The target is a MarR family transcriptional regulator from Actinomycetes.

Target sequence: MGLVPLLAPYLKQARGQMPDELRTAFEAHSLTPRHGAVLPQLLAEQPLAVGELAQRLRLSLSTTSELVGALSRAGLVERREDPANRRRTLVAIPADRLSVVQEFIAARSQPLLRALDSLSPRDRAGFIAGLTAWAREVQAQDGATAARR

Starting nanobody, numbered sequentially along the chain: QVQLQESGGGLVQAGDSLRLSCAASGRTFFIYTMGWFRQAPGKEREFVAGITWRSGNTHYADFVKGRFTISRDNVKNTVYLQMNSLKPEDTAVYYCAAGAIFLGGGYIIILDYWGQGTQVTVSS

In silico complex, binder last:
């Protein structure tokens, strides 16, 4: 496939279309693309417990807690105790940050959205099904690896 | 998160027309497609019509040809299904659906949203 090298910078680049507010926060708090990966998970569904975030990111609980802590210090997430279970920490993007996070993710997603728009209904459905099937295989492999530890 | 609210269903006679509406609210800018599905009692939910969010390209199930038209209003974030020449076989609950996708931090997130449904009943 001659196109894989053209996609690699797109998939790796965290800051290419980052709004100034987010870029400044990332720079001021030394945040990395791994920190940035927390935000789309919360945009998809929030609040989430730190354990739920760890599962979705396929990271350890300790690593995920460190990412959340750094994002909280940068003002990009907030933490609170679960009122139903004080041992759980719930994480969410603050209401006043949702728009800028959505802007960031929307800008990052534009080539993908344009590609989907250009496909036939059959090819679009096939693309989504293929991505879903691939993700399921990755999850199965991660489960097997975790069991061997 | 996206909420979908259908309206416009009802009881009509064979040969009549109805126009269904589906208003989308919330974080709608990640939507890449919206459409309509239907489910008659005792049957599986089936695709009726879809529209791409950005370009407005439409697609229809074979049984619909020429009778139904899907359209959108980008200002109102609303999708319509104009149903003409209705038959008793079109009796079903009609569901609005939206597909959303976005990219972030090396992840691709795929979400499906559904409305509560609106009843369409076509009597002989």
């Amino acid at each position: 496939m001659g196109l894989v090298p053209l996609l690699a910078p797109y998939l790796k680049q965290a800051r290419g279309q980052m709004p100034d507010e987010l870029r400044t926060a990332f720079e001021a708090h030394s945040l990395t693309p791994r920190h940035g990966a927390v935000l789309p998970q919360l945009l998809a569904e929030q609040p989430l417990a730190v354990g739920e975030l760890a599962q979705r990111l396929r990271l350890s609980l300790s690593t995920t807690s460190e990412l959340v802590g750094a994002l909280s210090r940068a003002g990009l997430v907030e933490r609170r105790e679960d009122p139903a279970n004080r041992r759980r920490t719930l994480v969410a993007i603050p209401a006043d940050r949702l728009s800028v996070v959505q802007e960031f993710i929307a800008a990052r997603s534009q080539p993908l959205l344009r590609a989907l728009d250009s496909l036939s209904p059959r090819d679009r459905a096939g693309f989504i099904a293929g991505l879903t099937a691939w993700a399921r295989e990755v999850q199965a492999q991660d489960g097997a690896t975790a069991a061997r530890r | 998160q996206v909420q979908l609210q259908e309206s416009g269903g009802g009881l009509v006679q064979a040969g009549d027309s109805l126009r269904l509406s589906c208003a989308a609210s919330g974080r709608t800018f990640f939507i890449y497609t919206m459409g309509w599905f239907r489910q008659a009692p005792g049957k599986e939910r089936e695709f009726v019509a879809g529209i791409t969010w950005r370009s407005g390209n439409t697609h229809y199930a074979d049984f619909v040809k020429g009778r139904f038209t899907i359209s959108r209003d980008n200002v109102k974030n609303t999708v319509y299904l104009q149903m003409n020449s209705l038959k008793p076989e079109d009796t079903a609950v009609y569901y609005c659906a939206a597909g959303a996708i976005f990219l972030g931090g090396g992840y691709i997130i795929i979400l499906d949203y559904w409305g509560q449904g609106t009843q369409v009943t076509v009597s002989s």

All structures and binding outcomes here are computed predictions, and none comes from an experiment.

## Mutant 1: positions 102 and 110

The nanobody receives two CDR3 replacements, F to L at position 102 and I to Q at position 110. F102 rests against target P40, L43, A44 and I105, and I110 against target I128 and L131. The predicted loss is large, and the mutant cannot be placed reliably. Weakened hydrophobic packing is a likely cause, at either site or both.

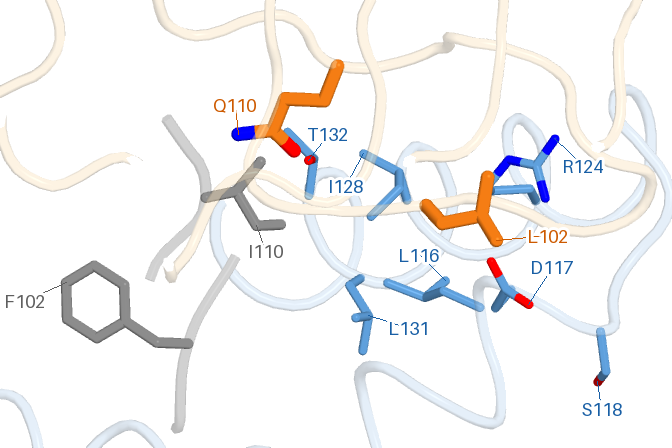
F to L at position 102 and I to Q at position 110, overlaid on the earlier pose near target I128 and L131, with old side chains gray, new ones orange and target residues blue. Only one of the repeated predictions is pictured each time, with dashes for its possible hydrogen bonds; the description keeps to bonds found in a majority of the models.

## Mutant 2: position 30

In CDR1, F to Y at position 30 alters a ring touching target L43, I105 and A106. Predicted binding is essentially unchanged. Y30 only grazes target L43 and L113, but binder F29 gains contact with target I105, which may compensate.

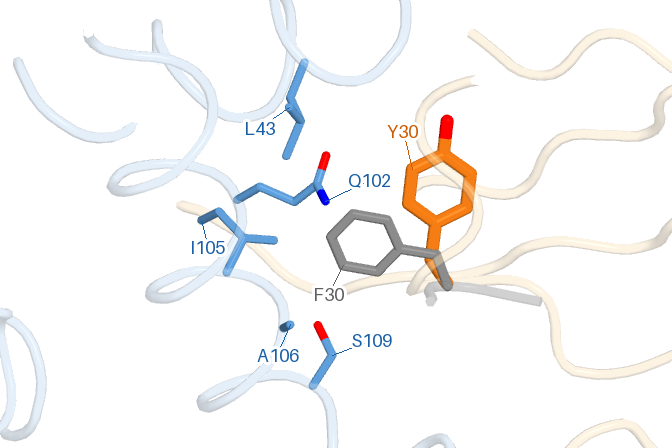
F to Y at position 30, beside target L43, I105 and A106.

## Mutant 3: positions 32 and 109

Y to R at position 32 accompanies I to G at position 109. Y32 contacts target L116, R124 and I128, while I109 meets target P40 and A44. A large predicted loss follows, with no dependable model of the complex. Arginine may repel target R124, and glycine removes packing while loosening the loop.

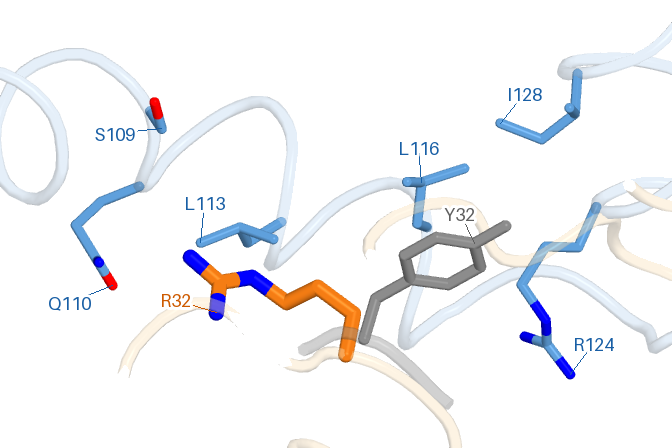
Y to R at position 32, overlaid on the earlier pose near target L116, R124 and I128.

## Mutant 4: positions 27 and 101

This mutant combines R to A at position 27 with I to T at position 101. R27 touches target Q102, and I101 touches target L112 and L116. The pair brings a large predicted loss and an uncertain placement. Small, polar threonine may suit the leucines poorly, although losing R27 could also matter.

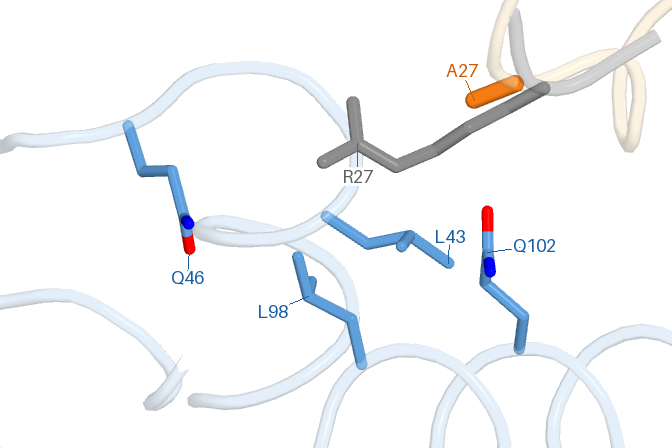
R to A at position 27, overlaid on the earlier pose near target L43 and Q102.

## Mutant 5: position 29

F to S at position 29 removes a ring lying against target Q102 and A106. The prediction holds level. S29 makes only faint contacts, but binder Q1 and R27 gain hydrogen bonds to the target L43 backbone, perhaps offsetting lost packing. The starting nanobody remains the best design so far.

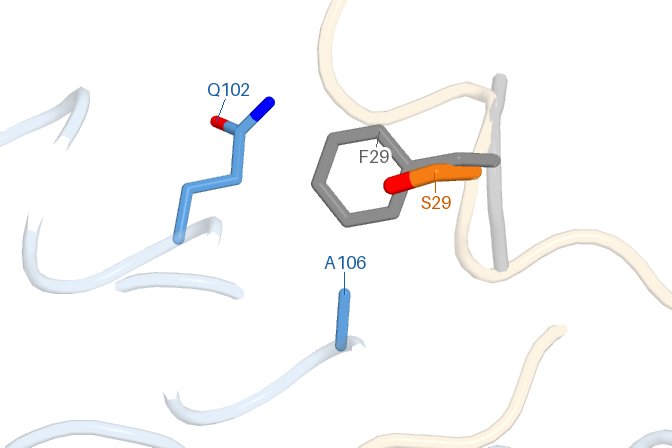
F to S at position 29, beside target Q102 and A106.

## Mutant 6: positions 59 and 105

The replacements are H to F at position 59, in CDR2, and G to F at position 105, in CDR3. H59 contacts target P121, while G105 brushes target A37 and P40. The result is a predicted gain, and both are carried forward.

F59 keeps the P121 contact, whereas F105 reaches target M18, F26, G36, L39, P40 and F104. Filling this hydrophobic pocket, which glycine cannot do, is a plausible explanation, but neither replacement is tested alone.

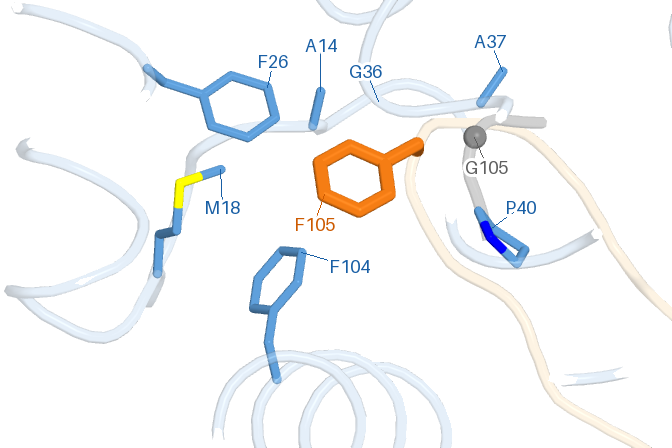
G to F at position 105, among target M18, F26, P40 and F104.

## Mutant 7: position 103

L to Q at position 103 changes a CDR3 residue that touches target Y10 and L112 and hydrogen-bonds through its backbone to target S109. Neither gain nor loss is predicted, so leucine stays. Q103 gives up L112 but adds a hydrogen bond to Y10, apparently an even trade.

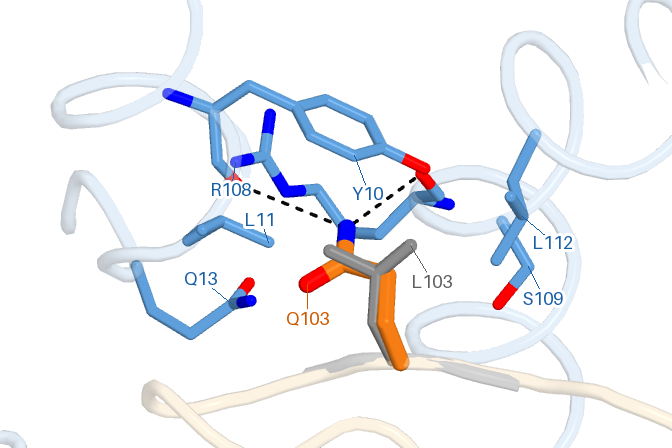
L to Q at position 103, beside target Y10, S109 and L112.

## Mutant 8: position 103

With L to Y at position 103, the same leucine beside target Y10 and L112 becomes aromatic. This yields a predicted gain and joins the best design so far. Y103 lies against target Y10 and L11, hydrogen-bonds to the L11 backbone and keeps the S109 bond. The ring probably offers reach and packing surface that leucine and glutamine lack.

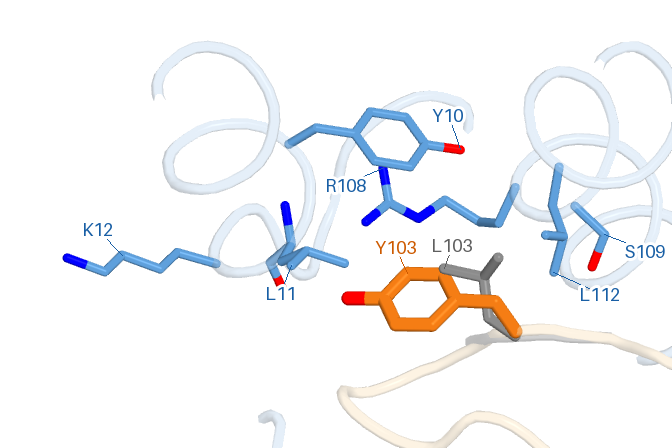
L to Y at position 103, beside target Y10, L11 and S109.

## Mutant 9: position 52

In CDR2, T to E at position 52 replaces a residue in light contact with target D117 and R124. A loss is predicted. E52 forms a salt bridge with R124, and binder R54 forms one with D117, but binder S55 loses its hydrogen bonds to D117. The new charge pairs seemingly fail to repay that disruption.

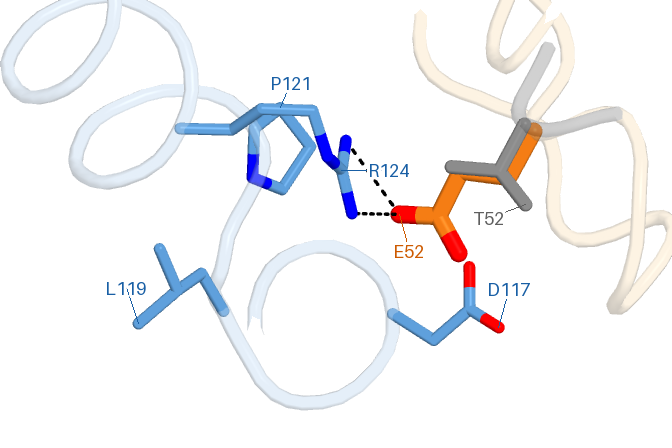
T to E at position 52, near target D117 and R124.

## Mutant 10: positions 54 and 102

R to H at position 54 is paired with F to W at position 102. R54 hydrogen-bonds to target Q110 and touches L113 and D117; F102 meets target P40, L43, A44 and I105. Together they give a predicted loss. H54 loses the hydrogen bond and most of its packing, and W102 loses P40. Either could be responsible.

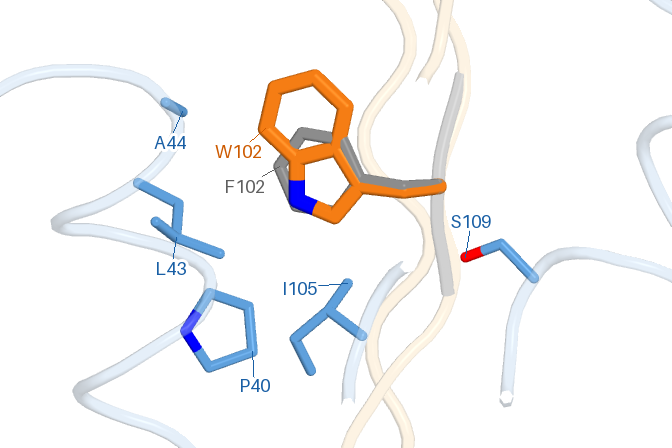
F to W at position 102, beside target P40, L43, A44 and I105.

## Mutant 11: position 111

L to Q at position 111 puts a polar side chain where CDR3 touches target A44. The outcome is a predicted gain, and glutamine is kept. Q111 still touches A44, so its own contacts do not explain the result. Elsewhere, binder Q1 gains a backbone hydrogen bond with target L43 and binder F29 shifts toward target Q110 and L113, while binder R54 loses its bond to Q110.

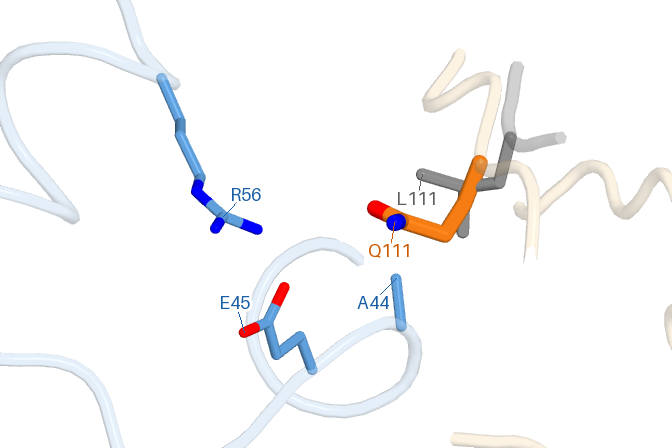
L to Q at position 111, near target A44, E45 and R56.

## Mutant 12: positions 27 and 32

Here R to K at position 27 comes with Y to K at position 32. R27 now hydrogen-bonds to the target L43 backbone and touches Q102, while Y32 contacts target L116 and R124. The predicted loss is large, leaving no trustworthy pose. As in mutant 3, positive charge near target R124 is a suspect, but a second replacement again clouds the reading.

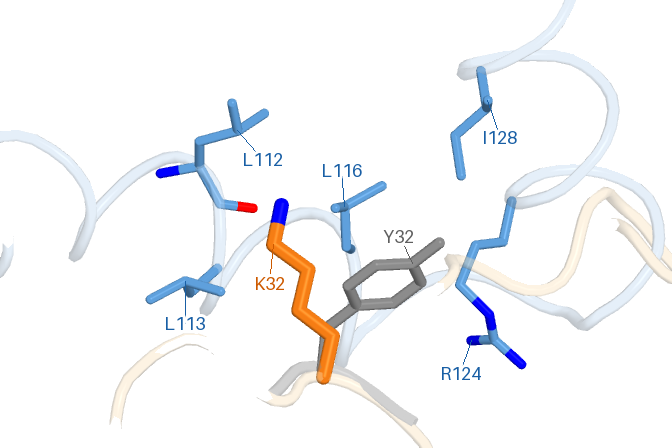
Y to K at position 32, overlaid on the earlier pose near target L116 and R124.

## Mutant 13: positions 32 and 113

Y to F at position 32 and Y to R at position 113 alter, respectively, the ring against target L116 and R124 and a CDR3 residue hydrogen-bonded to the target A44 backbone. The mutant shows a predicted loss. F32 keeps both contacts, whereas R113 finds no lasting partner. The missing hydrogen bond may be the cause, though this pair cannot establish it.

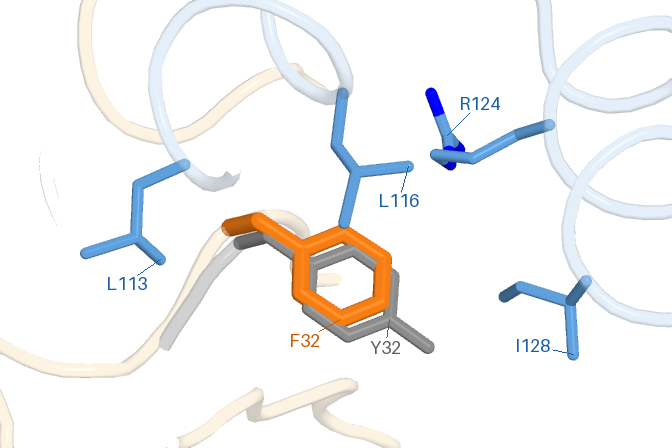
Y to F at position 32, beside target L116 and R124.

## Mutant 14: position 107

Y to N at position 107 shrinks a CDR3 residue resting on target A37. A large loss is predicted, and the binding arrangement becomes uncertain. So modest a contact hardly explains this; the ring may also support the loop's shape.

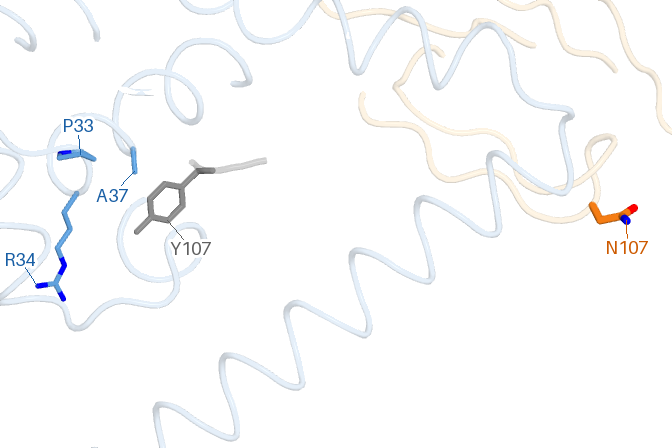
Y to N at position 107, overlaid on the earlier pose near target P33, R34 and A37.

## Mutant 15: position 52

T to N at position 52 changes the threonine that skims target D117 and R124. Predicted binding stays about the same, and threonine remains. N52 hydrogen-bonds to target R124 and the D117 and L119 backbones. Unlike glutamate, it spares the bonds of binder S55, but its new bonds may merely repay the cost of displacing water.

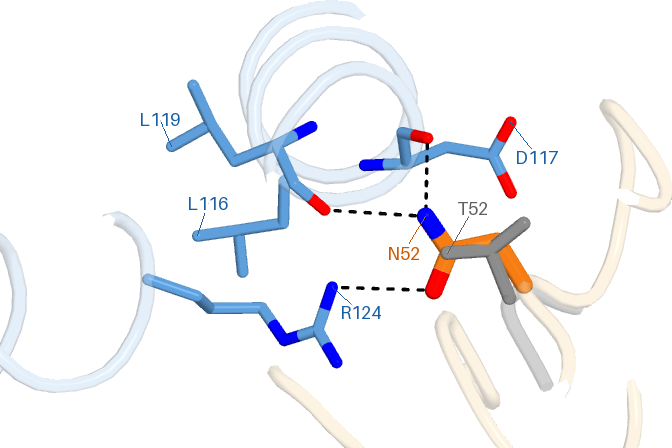
T to N at position 52, near target D117, L119 and R124.

## Mutant 16: position 113

Y to M at position 113 replaces only the tyrosine bonded to the target A44 backbone. It produces a predicted loss. M113 cannot donate that hydrogen bond and makes no persistent target contact, which supports the reading of mutant 13.

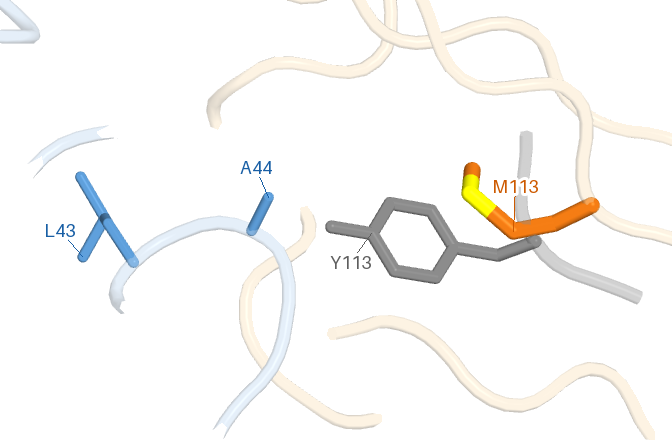
Y to M at position 113, near target L43 and A44.

## What the predictions favor

The best design overall is mutant 11, carrying F59, Y103, F105 and Q111, with a large predicted gain over the start.

Final sequence: QVQLQESGGGLVQAGDSLRLSCAASGRTFFIYTMGWFRQAPGKEREFVAGITWRSGNTFYADFVKGRFTISRDNVKNTVYLQMNSLKPEDTAVYYCAAGAIFYGFGYIIIQDYWGQGTQVTVSS

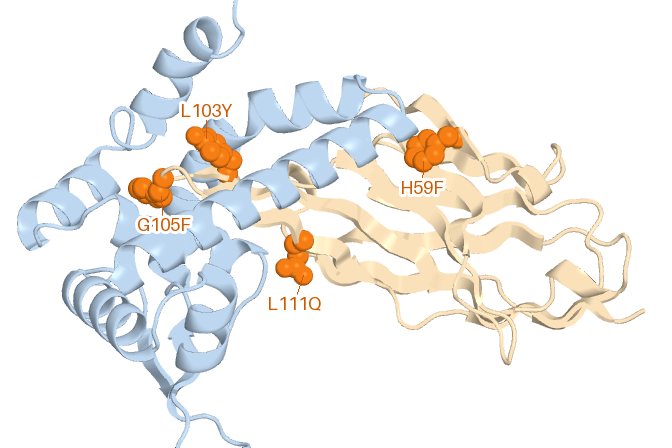
The final complex, with the target pale blue, the binder pale orange and side chains that differ from the start as orange spheres.

The predictions favor an aromatic-rich CDR3 against the target's helices: Y103 beside target Y10 and L11, Y107 on target A37, and Y113 bonded to the target A44 backbone. F105, favored jointly with F59, fills the pocket around target M18 and F26. Position 111 does better with polar glutamine than with leucine.

Less certain evidence favors keeping hydrophobic I101, F102, I109 and I110, a ring at position 32, and R54 and S55 against target D117. Binder positions 29 and 30 tolerate the replacements tried. The choices to avoid are glutamate at 52, asparagine at 107, methionine at 113 and, probably, positive charge at 32 or 113. Extra hydrogen bonds or salt bridges do not by themselves ensure a predicted gain.